Shaping a nanobody against a bacterial YgiT-type zinc finger protein

One tyrosine stands out on this bacterial YgiT-type zinc finger domain-containing protein. It sits in a loop just before an acidic stretch of helix and offers a binder both its ring and its backbone.

Target sequence: MKCLYCDGQMERKLSTYTINRKGFHLYLEEIPAYVCTRCGEKAYDEDEVESIQNMIKKLEEDISKVRATI

Starting nanobody: QVQLVESGGGSVQAGGSLRLSCAASGNISDFKAMGWFRQGPGKEREGVASISTRSGRTYYTDSVKGRFTISQDNAKNTIYLQMNSLKPEDTAMYFCAGSDILPVSPLSSRGYGYWGRGTQVTVSS

The two are predicted to dock like this:
């Protein structure tokens, strides 16, 4: 499979899913990904990570509510 | 908090042009992909164009190739959609979307977790 960034080869492997925002950082280990062997860019199958994306969106909403109390 | 705000919609006659803008508030360095989607009357939302923010690689649905151009200005946290040679079939609500990941299907709405409220584009014949 070609890299979506640099036309290198993508390798199917478990990788760390990383999200950095103001106020929180999320690191999820062993998440299935496609990782470019040439440039290191990661791509994800939407179906495989859908629950994670929903959890992150919910987390952001909840953090905003907590912050708004002051 | 990341917010996406679209602008530039309106009414235009067939053959005309419009330029849509989507400004992302906050630091968007974490978005790996951004794109434009549209939903016409009685239709499902469809991907129109998307861009990989790091590489600048672009993707288009077939019906807009050669007529629409997506671009980005990372210094302003903004993406654009230049729409030329507009047709009545392009009439739709246009949405800006962002993703924390680079999805393997860059025009699938399922790959995008952050959405604007939309801007209406109407093309009359």

Every structure and effect here comes from a computed prediction of the interface, and none is measured. Residues are numbered sequentially along each chain, without an antibody numbering scheme.

The tyrosine is target Y44, and the nanobody's CDR3 forms backbone hydrogen bonds with it. Changes are always to the nanobody and are made on the current lead, the best design so far.

Nanobody P103, in CDR3, rests against target E46, which G111 only grazes. Do P103->V and G111->E affect binding?

Result: They seem to: predicted binding weakens, and no reliable pose emerges. Losing proline's rigidity or placing a negative charge near E46 could be responsible.

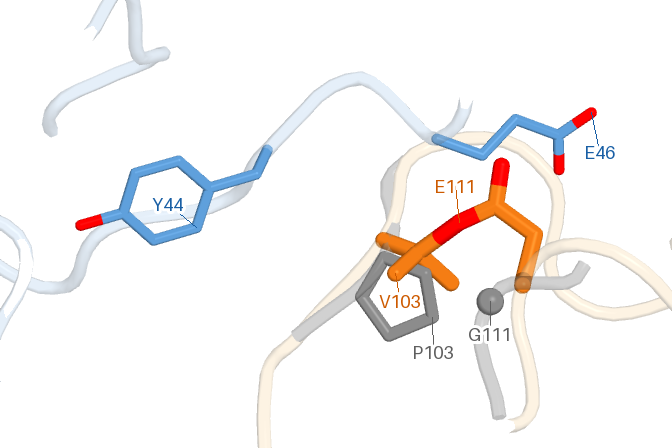
P103->V and G111->E near target Y44 and E46, with old side chains gray, new ones orange and target residues blue. Here and below, any dashes link polar atoms that lie close in one sampled model; some don't hold up in repeat predictions, and the text doesn't count them.

In CDR3, D100 contacts target I19 and forms a salt bridge with R21, while Y114 hydrogen-bonds to target R21 and E60. Are D100->G and Y114->L enhancing, neutral or detrimental?

Result: Neutral in the prediction, so the lead stays. Both positions lose their contacts, but new ones elsewhere, including a hydrogen bond from nanobody S99 to target Q53, may compensate.

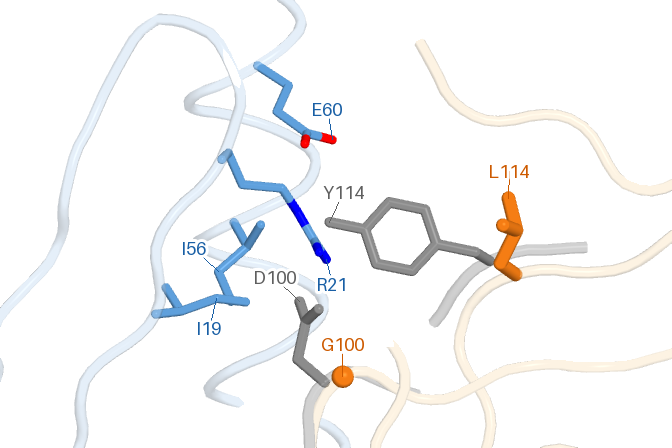
D100->G and Y114->L with target I19, R21, I56 and E60.

Y59, in CDR2, brushes target L4. Would you expect Y59->S to help the nanobody engage?

Result: No, predicted engagement seems unaffected, and the lead is unchanged. Serine also just brushes L4, suggesting that the ring contributes little.

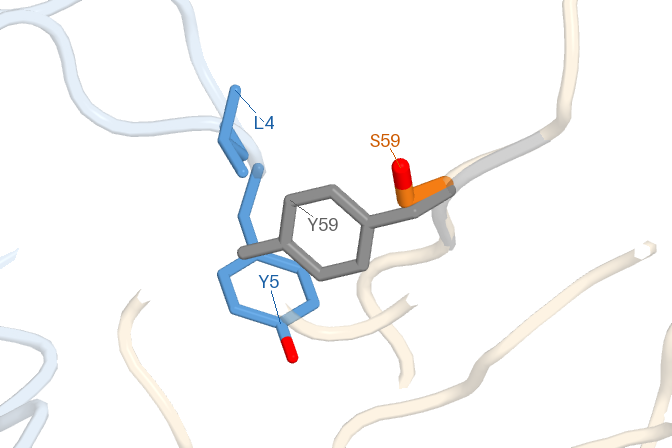
Y59->S near target L4 and Y5, with the old binder overlaid on the new pose.

R54, in CDR2, forms a salt bridge with target E41, and the backbone of G113, in CDR3, hydrogen-bonds to target K57. Do R54->V and G113->Q affect binding?

Result: They don't appear to in the model, and the lead stays. Both interactions disappear, perhaps offset by Q113 lying against target Q53 and nanobody S108 bonding to target E46.

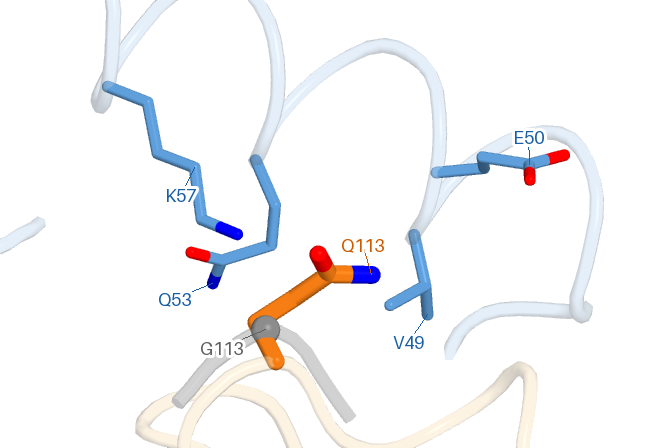
G113->Q with target V49, E50, Q53 and K57.

D100 still touches target I19 and R21, while P106, also in CDR3, has no lasting contact. How would you classify D100->S with P106->L?

Result: Enhancing, by prediction, and this design becomes the current lead. S100 hydrogen-bonds to target R21 and, through its backbone, to Y17 and Q53. L106 reaches target L4, and nanobody I101 gains target V49 and I52. The loop seems to seat more closely, though neither change can take sole credit.

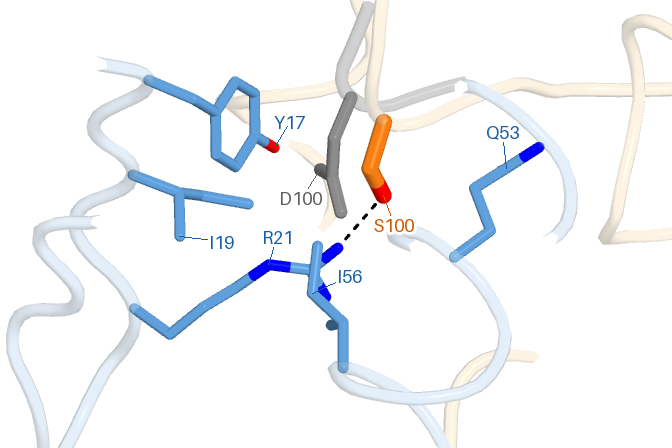
D100->S with target Y17, I19, R21, Q53 and I56.

In the lead, S100 and L106 make those contacts, R110 in CDR3 forms salt bridges with target E46, D47 and E50, and A33 in CDR1 has no steady partner. Should A33->G, S100->D, L106->P and R110->S help?

Result: No, they are predicted to hinder engagement, and the lead stays. D100 regains its salt bridge but loses the backbone bonds, and S110 loses its hold on the acidic patch. Both are plausible costs. P106 still touches target L4, and G33 remains out of contact.

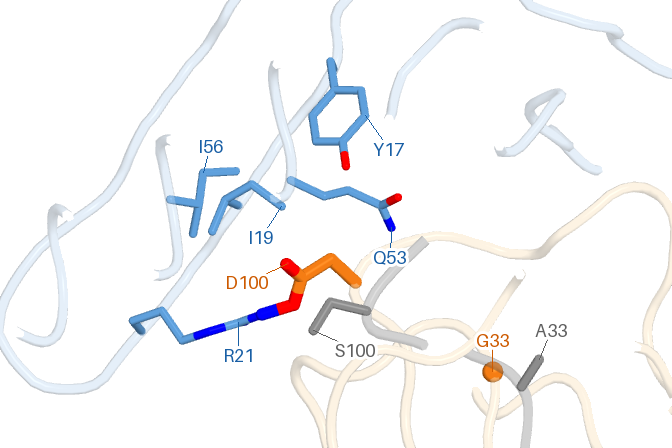
S100->D and A33->G with target Y17, I19, R21, Q53 and I56.

Y114 now lies against target K57 and hydrogen-bonds to E60. Does Y114->P affect binding?

Result: It seems to: modelled binding weakens, and the change is dropped. Proline makes no steady contact, and nanobody S100 and G113 lose their backbone bonds to the target. Since leucine was tolerated in an earlier pair, proline may be distorting the loop as well as removing the ring.

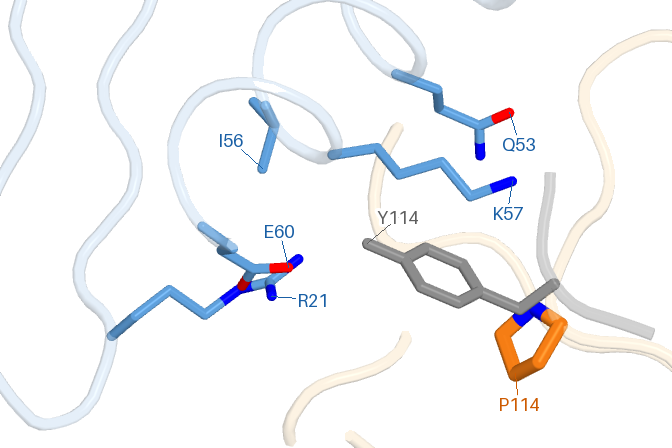
Y114->P with target R21, Q53, I56, K57 and E60.

N27, in CDR1, grazes target K22, and R57, in CDR2, pairs with target D7. In CDR3, S100 bonds to target Y17, R21 and Q53, while V104 nestles among target M1, Y34, A43 and Y44. How would you classify N27->Q, R57->Y, S100->N and V104->F?

Result: Detrimental in the model, so the lead stays. Q27 and N100 keep the old contacts, but Y57 trades the salt bridge for contact with target Y5. F104 keeps its backbone bond to Y44 yet stops packing against Y34 and Y44, so it may be too large for this hollow.

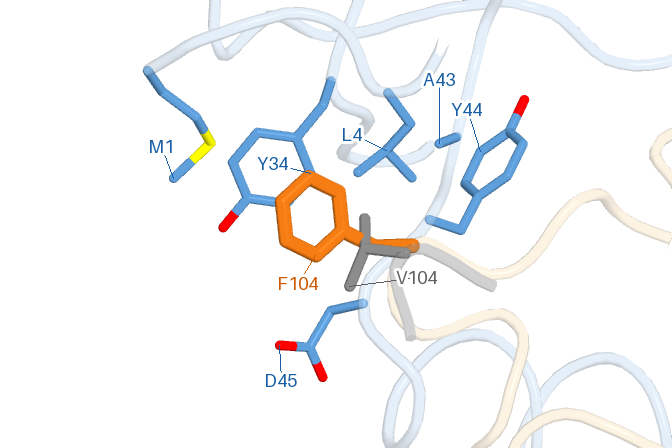
V104->F with target M1, L4, Y34, A43, Y44 and D45.

Y112, in CDR3, only skims target Q53. Would you expect Y112->L to help?

Result: No, it should hinder engagement according to the prediction, and it is dropped. Leucine has no steady target contact. So small a contact loss does not explain the outcome, and the tyrosine may instead support the loop's shape.

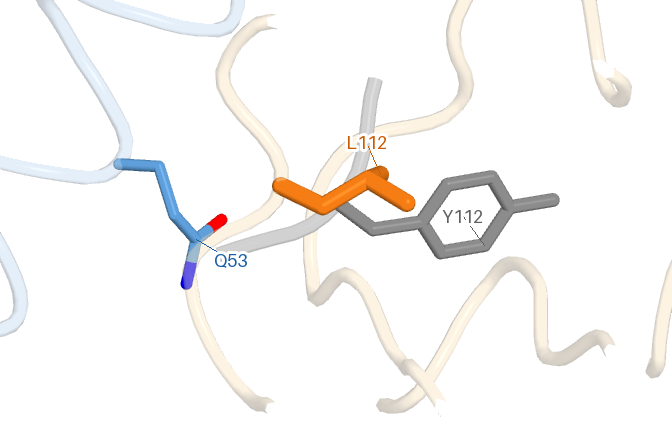
Y112->L beside target Q53.

S108, in CDR3, hydrogen-bonds to target E46, R110 pairs with the acidic patch, and N27 and Y112 graze target K22 and Q53. Do N27->G, S108->F, R110->L and Y112->N affect binding?

Result: They seem to: predicted binding weakens sharply, no dependable pose is found, and the lead stays. Two greasy side chains in place of polar partners probably suit the acidic patch poorly, and losing Y112 may add to the cost.

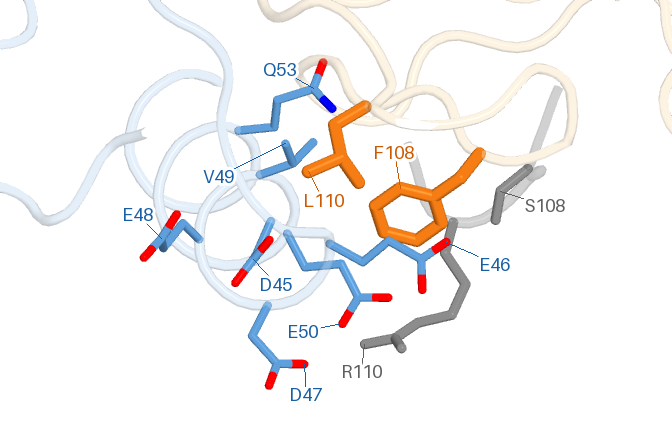
R110->L and S108->F near target E46, D47 and E50, with the variant overlaid on the earlier design's pose.

I101, in CDR3, sits among target Y17, Y44, V49, I52 and Q53. Is I101->L enhancing, neutral or detrimental?

Result: Enhancing in the prediction, making this design the current lead. Leucine touches the same residues, and nanobody Y114 gains contact with target Q53. Because leucine branches farther from the backbone, it may fit this largely hydrophobic pocket better.

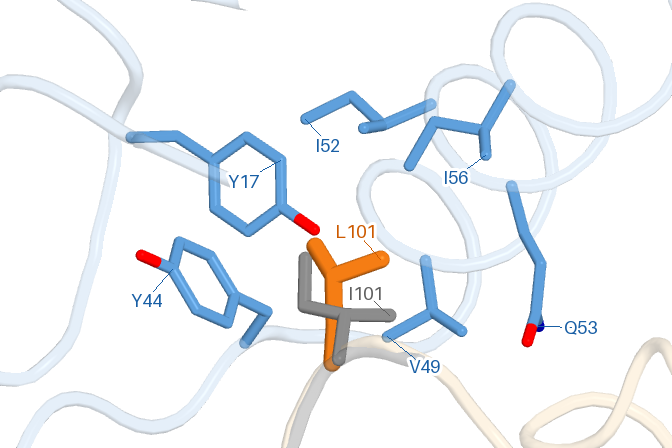
I101->L with target Y17, Y44, V49, I52, Q53 and I56.

S52 and T53, in CDR2, have no steady target contact. S108 bonds to target E46, and G111 skims target V49 and Q53. Should S52->V, T53->I, S108->P and G111->V help?

Result: Yes, the model suggests so, and all four enter the current lead. V52 meets target Y5, P108 rests on E46, and V111 covers E46 and V49 while its backbone bonds to Q53. I53 stays out of contact. Added packing by compact side chains is the likely benefit, though the changes cannot be separated.

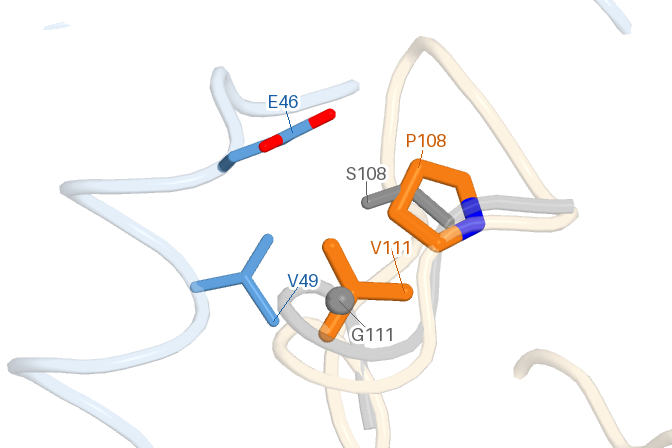
G111->V and S108->P with target E46 and V49.

N27 now touches target R21 and K22, and R57 bonds to the backbone of target C3 and L4 while pairing with D7. In CDR3, S99 bonds to target Q53, and P103 lightly touches the target around Y44. Do N27->L, R57->G, S99->E and P103->G affect binding?

Result: They seem to: computed binding is much weaker, and the lead stays. E99 keeps the Q53 bond and G103 the light contacts, but L27 and G57 let go. Losing R57's hold on the target's N-terminal loop probably contributes.

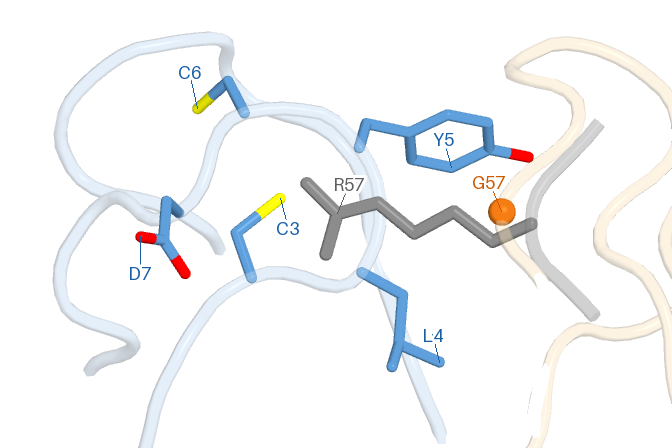
R57->G with target C3, L4, Y5, C6 and D7.

S55, in CDR2, bonds to the backbone of target L4 and touches Y5. S99 bonds to target Q53, R110 to the acidic patch, and G113 to target Q53 and K57. How would you classify S55->R, S99->N, R110->Q and G113->N?

Result: Strongly detrimental in the prediction, with no trustworthy pose, so the lead stays. Glutamine cannot form R110's salt bridges, and arginine may crowd position 55, but the cause is uncertain.

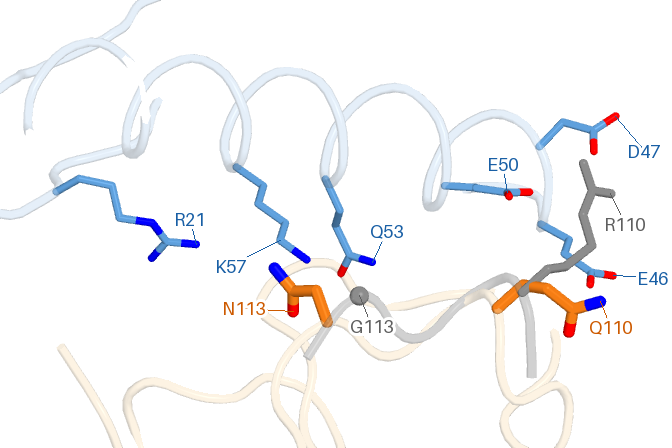
R110->Q and G113->N with target R21, E46, D47, E50, Q53 and K57.

S100 bonds to target Y17, R21 and Q53, while S105, also in CDR3, grazes target E46. Would you expect S100->V and S105->Y to help?

Result: Yes, they are predicted to help, and this design becomes the current lead. V100 gives up the R21 bond, keeps both backbone bonds and packs against target I19 and Q53. Y105 has no steady contact, so valine's packing is the more visible explanation, though it is not tested alone.

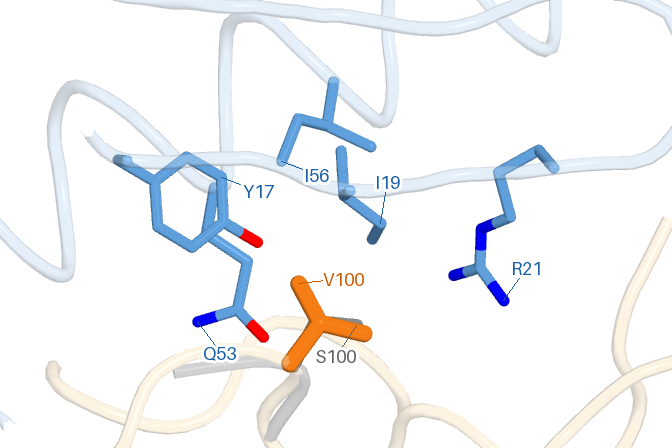
S100->V with target Y17, I19, R21, Q53 and I56.

R54 lies against target Y5 and pairs with E41, and Y112 skims target Q53. Do R54->Y and Y112->S affect binding?

Result: They seem to: modelled binding falls sharply, and the lead stays. Y54 keeps Y5 but loses E41. S112 gains contacts with target E50 and Q53, yet neighbouring V111 loses its packing. An earlier design tolerated losing the E41 bridge, so a disturbed CDR3 may matter more.

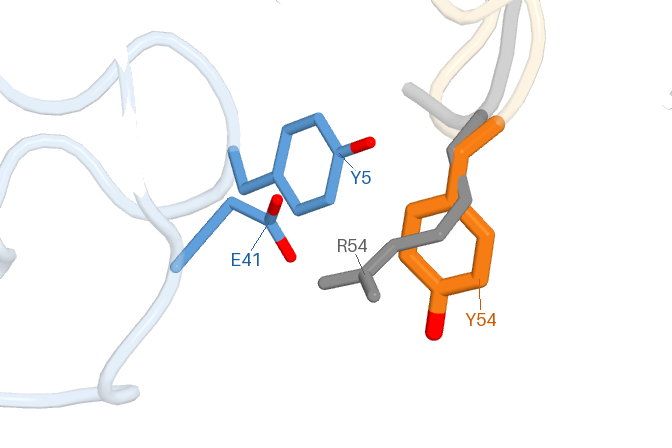
R54->Y with target Y5 and E41.

D30, in CDR1, touches target I19, and R54 contacts target Y5 and E41. V111 covers target E46 and V49, and Y114 engages target R21, Q53, K57 and E60. How would you classify D30->P, R54->K, V111->T and Y114->L?

Result: Strongly detrimental by prediction, so the lead stays. K54 and T111 keep most contacts, but P30 leaves I19 and L114 has no steady partner. Y114 touches more of the target here than at the start, which may explain why leucine was tolerated then.

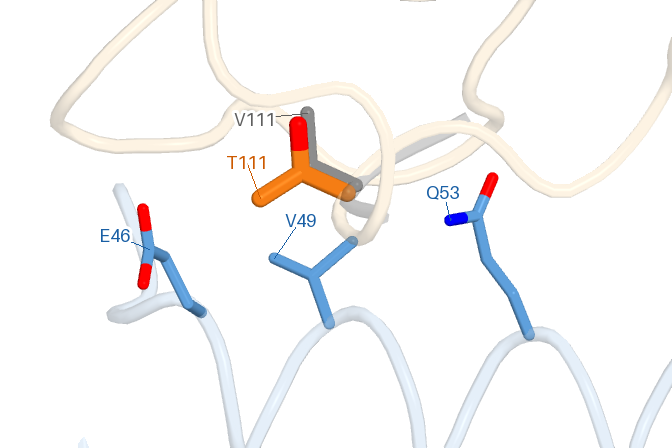
V111->T with target E46, V49 and Q53.

S55 holds target L4 and Y5, and the backbone of G113 bonds to target K57. Should S55->M and G113->Q help?

Result: No, they are expected to hinder engagement, and the lead stays. Q113 keeps its bond and adds contact with target Q53 and N54. M55 keeps Y5 but loses the L4 bond, and nanobody R54 loses target Y5 and E41, suggesting that methionine displaces CDR2.

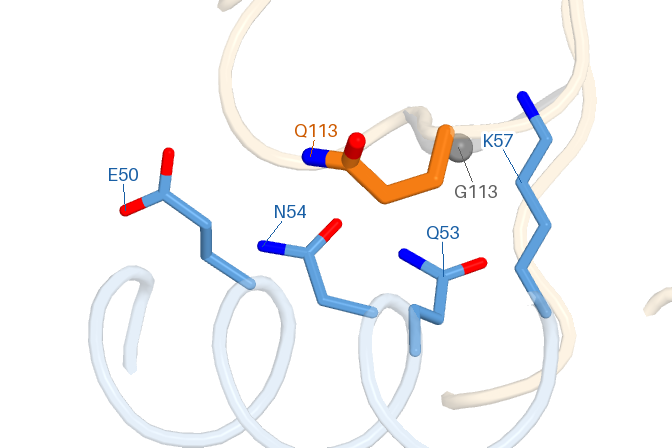
G113->Q with target E50, Q53, N54 and K57.

S55 bonds to the backbone of target L4, and Y112 lightly touches target Q53. Do S55->M and Y112->N affect binding?

Result: They seem to: predicted binding is much weaker, and the lead stays. The same CDR2 contacts disappear, and N112 only grazes target Q53 and N54. The larger drop fits a supporting role for Y112.

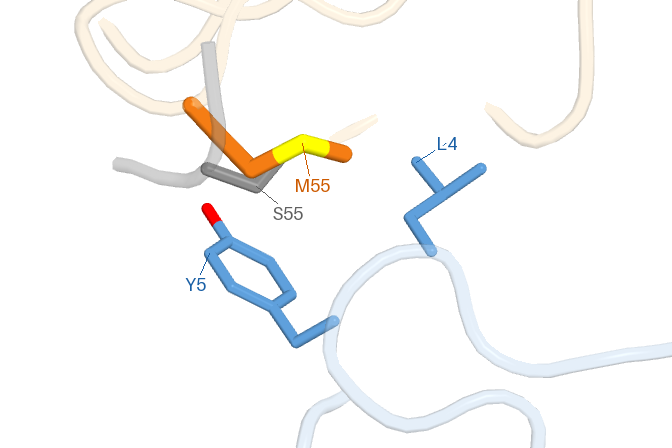
S55->M with target L4 and Y5.

The best design carries S52->V, T53->I, D100->V, I101->L, S105->Y, P106->L, S108->P and G111->V. It is predicted to bind far better than the start, with a confidently modelled interface.

Final nanobody: QVQLVESGGGSVQAGGSLRLSCAASGNISDFKAMGWFRQGPGKEREGVASIVIRSGRTYYTDSVKGRFTISQDNAKNTIYLQMNSLKPEDTAMYFCAGSVLLPVYLLPSRVYGYWGRGTQVTVSS

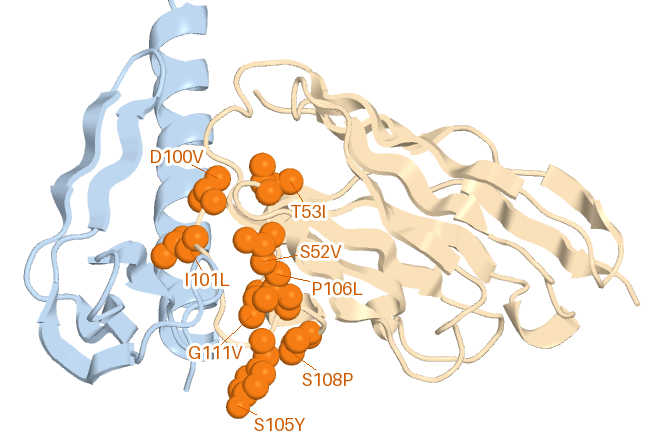
The final complex, with the target pale blue, the binder pale orange and side chains that differ from the start as orange spheres.

The predictions favor a hydrophobic CDR3 core held by backbone hydrogen bonds. Nanobody V100 lies against target I19, L101 fills the pocket between target Y17, Y44, V49 and I52, and L102 and V104 pair with the Y44 backbone. Compact side chains at nanobody positions 52, 108 and 111 add packing, although they are only introduced together.

Around that core, the predictions favor R110 facing the target's acidic patch, a small polar S55 and a charged R57 at its N-terminal loop, and Y114 near target R21 and E60. They also favor keeping Y112 despite its slight contact. The clearest things to avoid are leucine at nanobody position 112 and proline at 114. Evidence from combined changes also argues against removing the charge at 110 or adding bulk at 55 or 104.